Researcher: An exposed tyrosine on a target helix meets a pair of antibody aromatic rings at this site. The target is Death on curing protein from Sporolactobacillus, possibly just one domain, and the binder is an Fv.

Target: MTTYLTKGQIVYLNAFLIKRYSSSEDIGIKEPNLLDSAINRPKQSAFGEEAYKTLFEKSAALFQSLAQNHPFYNANKRTAYAALKAFLLQNGYSIEAEQQEKEDFTVKISDQENKVGINEISIWIENHSISKS

Starting design: VH: QVQLVQSGAEVKKPGASVKVSCKASGYTFQSYFISWVRQAPGQGLEWMGWIFSEYDAASYNQKLQGRVTMTTDTSTSTAYMELRSLRSDDTAVYYCARFDIKDDDYTDYWGQGTLVTVSS VL: DIVMTQSPDSLAVSLGERATINCKSSQSLDDDDFFDDGVTWYQQKPGQPPKLLIYWADERASGVPDRFSGSGSGTDFTLTISSLQAEDVAVYYCQSYLFAPLTFGQGTKLEIK

Backbone model:
């Protein structure tokens, strides 16, 4: 059974990432409906079938939506990756990648003009994840 | 000056609910998290959850999930914590605290505590 | 869930001497991605609410005396009082603050020897 992040957890991550790394920037939710959309995307289903079947597909949906939707005033990309890492950790996985590779991939998936599919994102996530059990 | 003033002590029977209030003053209420922490007699601190009032964004301790609800009323600058289906081991002092996420000089502010006694 | 384990459970130290309190997390809190998930230290005197001492493992909160310092990374964190004062008699708690649930250690009671 998948454990999903709450809105409060993601808002908390955004606030603390700004305070820790970008303290002059404004904290807050710019687009609440886009935040709700990102949070709920991994849970989507139709006719009793989940739209995203694996943990890594669900995590990819969350990651992409937060990175693209820009629901916060600041730190949207950092928050997207932190939320991905928190989501995986709550579900028994640790994700690790080289700093430049994380940044490049996060920028890549944020680009609405060069859409990266959920399958490609989920493969990247899975390849960088280690079971914590 | 920042102040958090909590509602008074309560005595409850098992199975009842309690709702503790925390009235804030001296700052922009909606811009800060309110955290709830409890402490049973002679025991350590237990984090219950927090809420960011501007967007009704809350997070709860999983051990209390389903029994606790945190809300705010921005018009009165008041946070609320409701704990349902009370048990004797819920007897504790309940604290609210302002979680400082905006100031350069990091500090915290706590309410005075509210004793909730659950007895048969 | 992150479990925070403090040691010792109680400690008696002479006035003016050094007190050391340890906190160990069940998982690494040292994260070099987009955030640093350190520990927070609190002081609680009898009959009072807790008071913030240290955040992010080693940053003193506003108004906290210089004799208090925090250190550590990964799973092992330390609170040090360099020269114990009478007013430092309290219970001290560590807490993880970035991942839910936000877990407190069990507390360390500090007394004057």
């Amino acid at each position: 059974m998948t454990t999903y992040l709450t809105k409060g957890q993601i808002v908390y991550l955004n606030a603390f990432l700004i305070k820790r790394y970008s303290s002059s920037e404004d904290i807050g939710i710019k687009e609440p409906n886009l935040l709700d959309s990102a949070i709920n995307r991994p849970k989507q289903s139709a006719f009793g079938e989940e739209a995203y079947k694996t943990l890594f597909e669900k995590s990819a949906a969350l990651f992409q939506s937060l990175a693209q939707n820009h629901p916060f005033y600041n730190a949207n990309k950092r928050t997207a990756y932190a939320a991905l890492k928190a989501f995986l950790l709550q579900n028994g996985y640790s994700i690790e990648a080289e700093q430049q590779e994380k940044e490049d991939f996060t920028v890549k998936i944020s680009d609405q003009e060069n859409k990266v599919g959920i399958n490609e994102i989920s493969i990247w996530i899975e390849n960088h994840s280690i079971s914590k059990s | 000056q920042v102040q958090l003033v909590q509602s008074g002590a309560e005595v409850k029977k098992p199975g009842a609910s309690v709702k503790v209030s925390c009235k804030a003053s001296g700052y922009t209420f909606q811009s800060y998290f309110i955290s709830w922490v409890r402490q049973a007699p002679g025991q350590g601190l237990e984090w219950m959850g927090w809420i960011f009032s501007e967007y009704d964004a809350a997070s709860y301790n999983q051990k209390l999930q389903g029994r606790v609800t945190m809300t705010t009323d921005t018009s009165t600058s008041t946070a609320y914590m409701e704990l349902r289906s009370l048990r004797s081991d819920d007897t504790a002092v309940y604290y609210c605290a302002r979680f400082d996420i905006k100031d350069d000089d990091y500090t915290d502010y706590w309410g005075q505590g509210t004793l909730v006694t659950v007895s048969s | 869930d992150i479990v925070m384990t403090q040691s010792p459970d109680s400690l008696a130290v002479s006035l003016g001497e050094r007190a050391t309190i340890n906190c160990k997390s069940s998982q690494s809190l040292d994260d070099d991605d987009f955030f640093d998930d350190g520990v927070t230290w609190y002081q609680q005197k009898p009959g009072q609410p807790p008071k913030l001492l240290i955040y992010w493992a080693d940053e003193r909160a506003s108004g906290v005396p210089d004799r208090f310092s925090g250190s550590g990374s990964g799973t092992d964190f330390t609170l040090t009082i360099s020269s114990l004062q009478a007013e430092d008699v309290a219970v001290y708690y560590c807490q993880s603050y970035l991942f839910a649930p936000l877990t407190f250690g069990q507390g360390t009671k500090l007394e004057i020897k």

Modeller: That is Tyr12, lying against VH Phe33 and VH Trp50. Numbering is sequential along each chain, and residues without VH or VL belong to the target. All structures and outcomes here are computed, and none comes from an assay. Each mutant is compared with the incumbent, the best design so far.

Researcher: What do VL p.Asp33Met and VL p.Phe34Val do in CDR-L1?

Modeller: They are predicted to strengthen binding, making this mutant the incumbent. VL Asp33 forms salt bridges with Lys85 and Lys102. Methionine gives those up, but lies along Tyr81, Glu103 and Thr106 and makes a backbone hydrogen bond to Arg78. VL Phe34 only grazes the target, whereas valine settles against Tyr81 and Ala82. Closer fit may outweigh the lost charge, though neither edit is isolated.

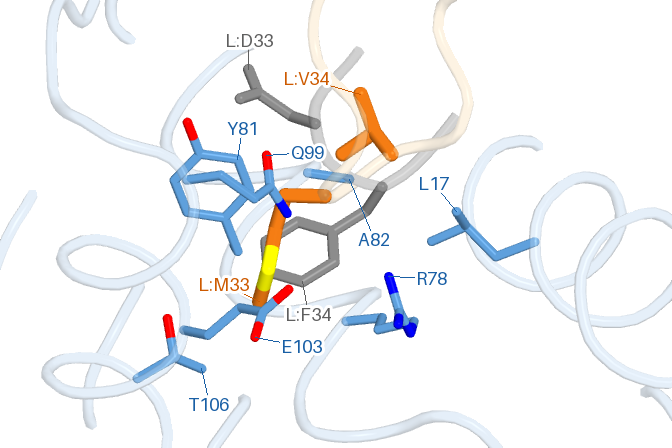
VL p.Asp33Met and VL p.Phe34Val near Arg78, Tyr81 and Ala82, with old side chains gray, new ones orange and target residues blue. Only one of the repeated predictions is pictured each time, with dashes for its possible hydrogen bonds; the text counts only contacts that most of the models share.

Researcher: And VL p.Met33Thr with VL p.Phe35Leu, in the same loop?

Modeller: Predicted binding is greatly reduced. Threonine touches Gln99 in place of all the methionine's partners. VL Phe35 spans Leu17, Arg20, Tyr21 and Arg78; leucine keeps only Tyr21, hydrogen-bonding to it through the backbone, and adds Phe16. VL Asp31 also loses its bonds to Tyr81 and Lys102. The smaller side chains probably seat the loop less well.

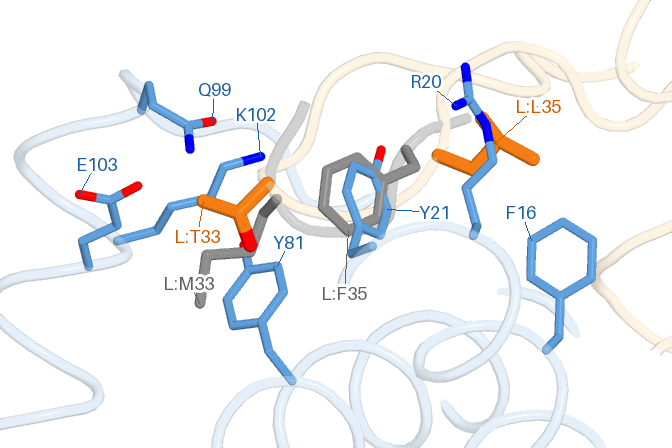
VL p.Met33Thr and VL p.Phe35Leu with Arg20, Tyr21, Tyr81 and Gln99.

Researcher: What about VH p.Phe33Tyr in CDR-H1 with VL p.Asp37Gly in CDR-L1?

Modeller: This mutant ranks worse. The tyrosine hydrogen-bonds to the backbone of Tyr12, but loses the phenylalanine's contact with Val11. Glycine removes the salt bridge from VL Asp37 to Arg20. Either loss could outweigh the new bond.

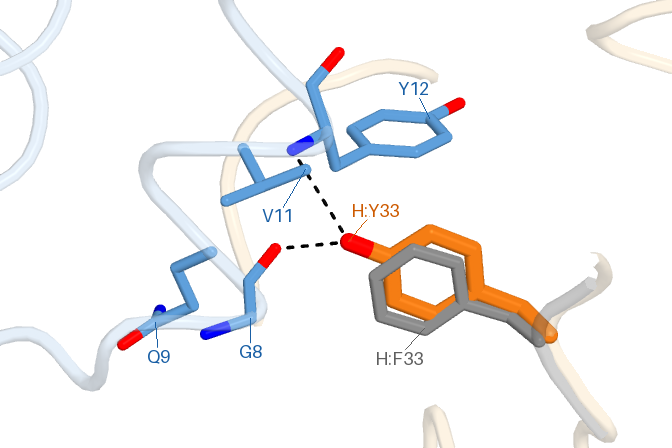
VH p.Phe33Tyr beside Val11 and Tyr12, with the old binder laid onto the new pose.

Researcher: How do VH p.Ala57Gly in CDR-H2 and VL p.Phe99Lys in CDR-L3 fare?

Modeller: The predicted effect is strongly negative. The mutant cannot be placed reliably, so only the old contacts offer clues. VH Ala57 touches Val11, and VL Phe99 rests on Leu13, Lys85, Ala86 and Leu89. Lysine would bring positive charge to a largely hydrophobic patch beside another lysine, while glycine may loosen its loop.

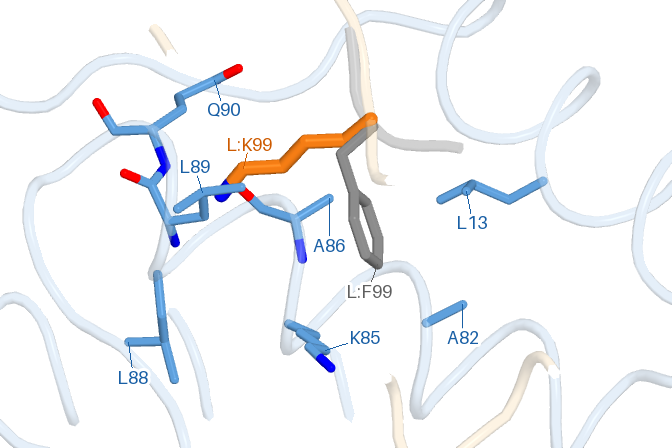
VL p.Phe99Lys near Leu13, Lys85, Ala86 and Leu89, with the mutant laid onto the earlier design's pose.

Researcher: What follows from VL p.Gln27Phe and VL p.Asp31Glu, both in CDR-L1?

Modeller: They are predicted to weaken binding. Phenylalanine keeps the glutamine's contact with Lys132 and adds Leu89. VL Asp31 hydrogen-bonds to Tyr81 and pairs with Lys85 and Lys102, but glutamate loses these bonds and sits near the like-charged Glu96. Length appears to matter here as well as charge.

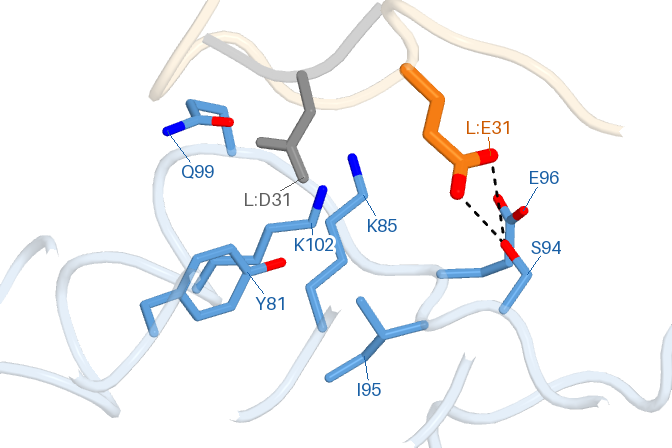
VL p.Asp31Glu with Tyr81, Lys85, Glu96 and Lys102.

Researcher: And VH p.Phe99Leu with VH p.Asp103Leu in CDR-H3?

Modeller: Predicted binding is reduced. VH Phe99 lies against Tyr12, which its replacement scarcely reaches. VH Leu103 makes fuller contact with Lys19 than the aspartate does. That gain may not repay the loss of an aromatic partner for Tyr12 and of an acid near a basic patch.

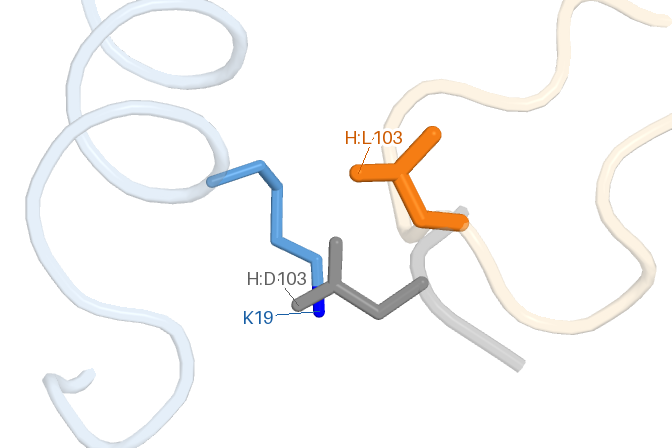
VH p.Asp103Leu beside Lys19, with the old binder laid onto the new pose.

Researcher: What about VL p.Phe35Ile in CDR-L1 with VL p.Ala100Pro in CDR-L3?

Modeller: The pair ranks worse. Isoleucine keeps Leu17, Arg20 and Tyr21 and adds a backbone hydrogen bond to Tyr21, but misses Arg78, as leucine does. Proline rests on Gln9, which alanine only brushes. The ring's longer reach may matter, or proline may constrain its loop unfavorably.

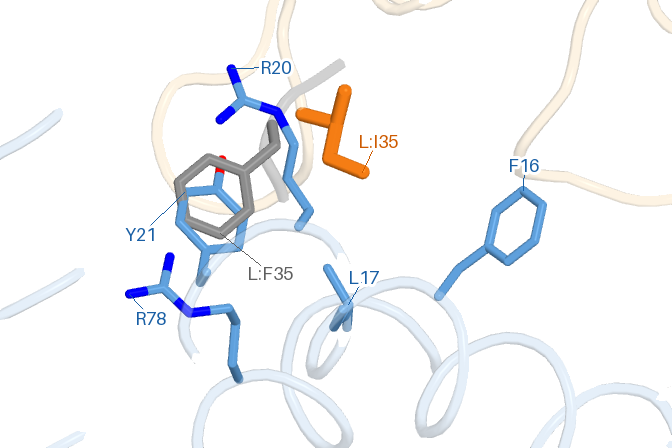
VL p.Phe35Ile among Leu17, Arg20, Tyr21 and Arg78.

Researcher: How do VH p.Asp103Ala in CDR-H3 and VL p.Phe99Leu in CDR-L3 compare?

Modeller: Their predicted effect is negative. Alanine, like aspartate, makes only marginal contact with Lys19. Leucine keeps Ala86 but loses Leu13, Lys85 and Leu89, suggesting that this patch needs a broad ring as well as hydrophobic character.

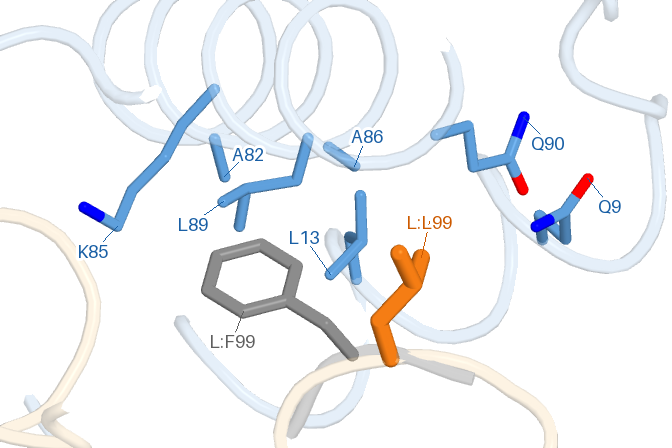
VL p.Phe99Leu with Leu13, Lys85, Ala86 and Leu89.

Researcher: And VH p.Phe33Ile in CDR-H1 with VL p.Leu98Asn in CDR-L3?

Modeller: The mutant ranks far worse, and its position on the target is uncertain. In the incumbent, VH Phe33 covers Val11 and Tyr12, while VL Leu98 meets Leu13 and Phe16. Losing a flat ring and making a hydrophobic contact polar could each undermine the hold on this helix.

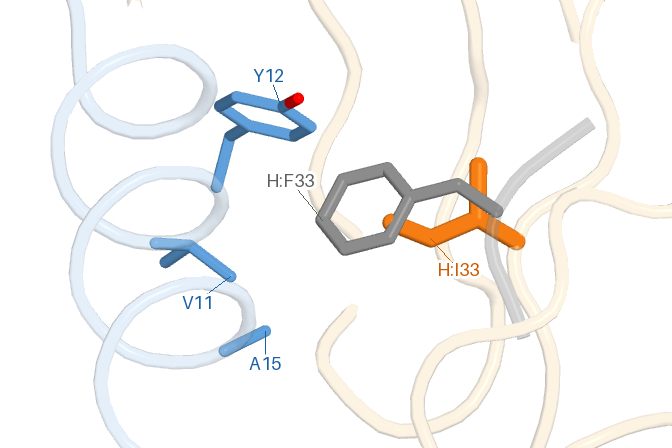
VH p.Phe33Ile near Val11, Tyr12 and Ala15.

Researcher: What do VL p.Asp31Ile in CDR-L1 and VL p.Leu102Ile in CDR-L3 do?

Modeller: They are predicted to weaken binding sharply, with no dependable arrangement emerging. An isoleucine side chain cannot reproduce the bonds from VL Asp31 to Tyr81, Lys85 and Lys102. VL Leu102 merely skims Tyr12, so the lost aspartate is the likelier cause.

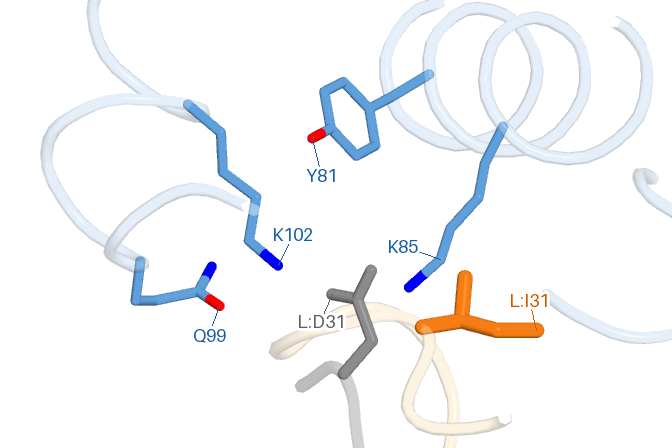
VL p.Asp31Ile near Tyr81, Lys85 and Lys102.

Researcher: What about VH p.Tyr55Phe in CDR-H2 with VL p.Asp36Arg in CDR-L1?

Modeller: Predicted binding is much reduced. Phenylalanine still lies against the loop residues Gly28 and Ile29, but lacks the hydroxyl that bonds to the Ile29 backbone. VL Asp36 has no stable contact in the incumbent, yet arginine there puts positive charge near Arg20. VL Asp31 also loses its bond to Tyr81. Repulsion and lost hydrogen bonds may both contribute.

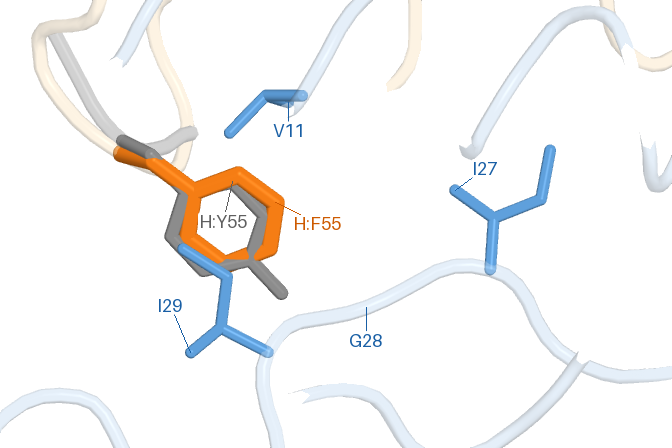
VH p.Tyr55Phe beside Ile27, Gly28 and Ile29.

Researcher: And VL p.Asp31Trp in CDR-L1 with VL p.Leu98Arg in CDR-L3?

Modeller: The predicted effect is again strongly negative, and the modelled complex is too uncertain to read. Tryptophan replaces a compact acid between Lys85 and Lys102 with uncharged bulk. Arginine puts charge where leucine meets Leu13 and Phe16. Both are plausible mismatches.

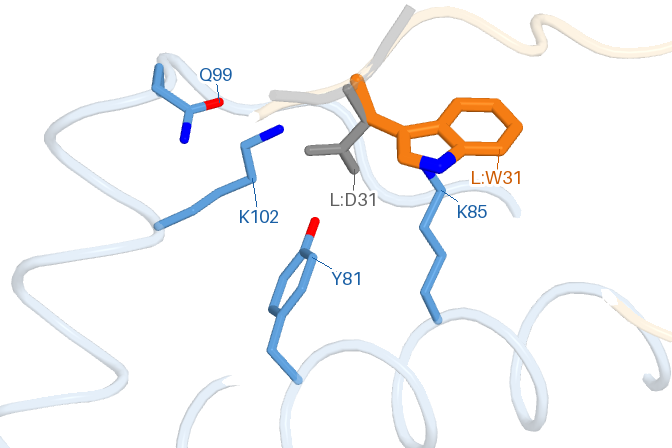
VL p.Asp31Trp near Tyr81, Lys85 and Lys102, with the mutant laid onto the earlier design's pose.

Researcher: How do VH p.Gln30Lys in CDR-H1 and VH p.Ala57Val in CDR-H2 fare?

Modeller: Predicted binding is improved, and this mutant becomes the incumbent. Neither glutamine nor lysine at VH position 30 has a lasting contact. Valine touches Lys7, where alanine touches Val11. Nearby, VH Ser31 gains a backbone hydrogen bond to Lys19 and VH Phe52 reaches Ala15 and Ile27, though VH Phe33 leaves Val11 and VH Trp50 leaves Gly8 and Gln9. The loops may sit better overall, but the contacts do not show which edit is responsible.

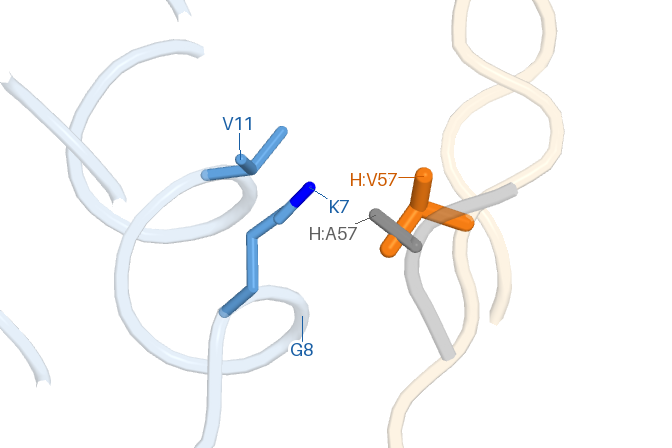
VH p.Ala57Val with Lys7, Gly8 and Val11.

Researcher: What about VH p.Ala58Thr in CDR-H2 with VH p.Asp100Gln in CDR-H3?

Modeller: They rank worse. Threonine, like alanine, stays at the fringe near Gly8. Neutral glutamine loses the salt bridge from VH Asp100 to Lys19, and the recent gains at VH Ser31 and VH Phe52 disappear. The missing charge is a plausible explanation.

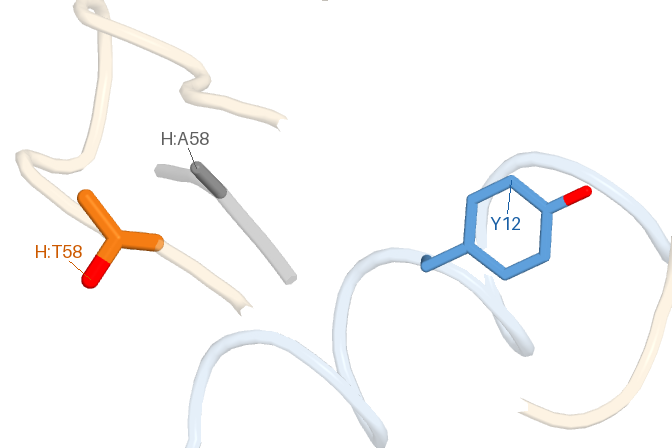
VH p.Ala58Thr, shown with Tyr12.

Researcher: And VH p.Phe33Tyr in CDR-H1 with VL p.Phe35Leu in CDR-L1?

Modeller: Together they are predicted to weaken binding greatly. Tyrosine again bonds to the Tyr12 backbone, but gives up the phenylalanine's contacts with Ala15, Phe16 and Lys19. Leucine loses Leu17, Arg78 and a backbone hydrogen bond to Arg20. Both replacements cover less of the target, which probably explains the drop.

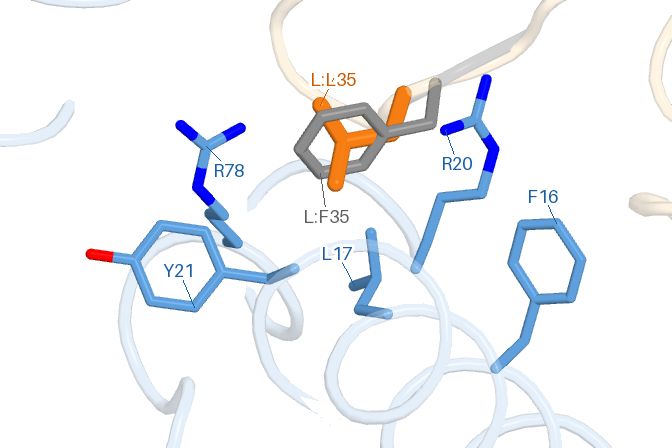
VL p.Phe35Leu among Leu17, Arg20, Tyr21 and Arg78.

Researcher: Which design is best overall?

Modeller: The incumbent carrying VL p.Asp33Met, VL p.Phe34Val, VH p.Gln30Lys and VH p.Ala57Val. It ranks far better than the start and has a confidently predicted interface.

Its sequence: VH: QVQLVQSGAEVKKPGASVKVSCKASGYTFKSYFISWVRQAPGQGLEWMGWIFSEYDVASYNQKLQGRVTMTTDTSTSTAYMELRSLRSDDTAVYYCARFDIKDDDYTDYWGQGTLVTVSS VL: DIVMTQSPDSLAVSLGERATINCKSSQSLDDDMVFDDGVTWYQQKPGQPPKLLIYWADERASGVPDRFSGSGSGTDFTLTISSLQAEDVAVYYCQSYLFAPLTFGQGTKLEIK

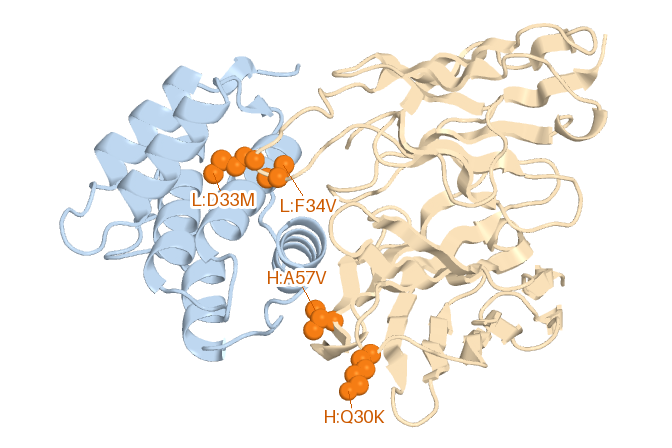
The whole final complex, with the target pale blue, the binder pale orange and side chains differing from the start as orange spheres.

Researcher: What does this target want from a binder?

Modeller: The predictions favor broad hydrophobic contact with its helices, though paired edits leave each position's share uncertain. That means phenylalanine at VH 33 over Tyr12, at VL 35 between Leu17 and Arg78, and at VL 99 against Leu13 and Leu89. VL Leu98 suits Leu13 and Phe16, while VL Met33 and VL Val34 fit around Tyr81.

They also favor precisely placed polar groups: VL Asp31 for Lys85 and Lys102, VH Asp100 for Lys19, VL Asp37 for Arg20, and the VH Tyr55 hydroxyl for the backbone at Gly28 and Ile29. They argue against shrinking the central rings, adding a hydroxyl to VH Phe33, lengthening or neutralizing VL Asp31, placing positive charge near Arg20, and putting polar or charged side chains on the hydrophobic patch around Leu13.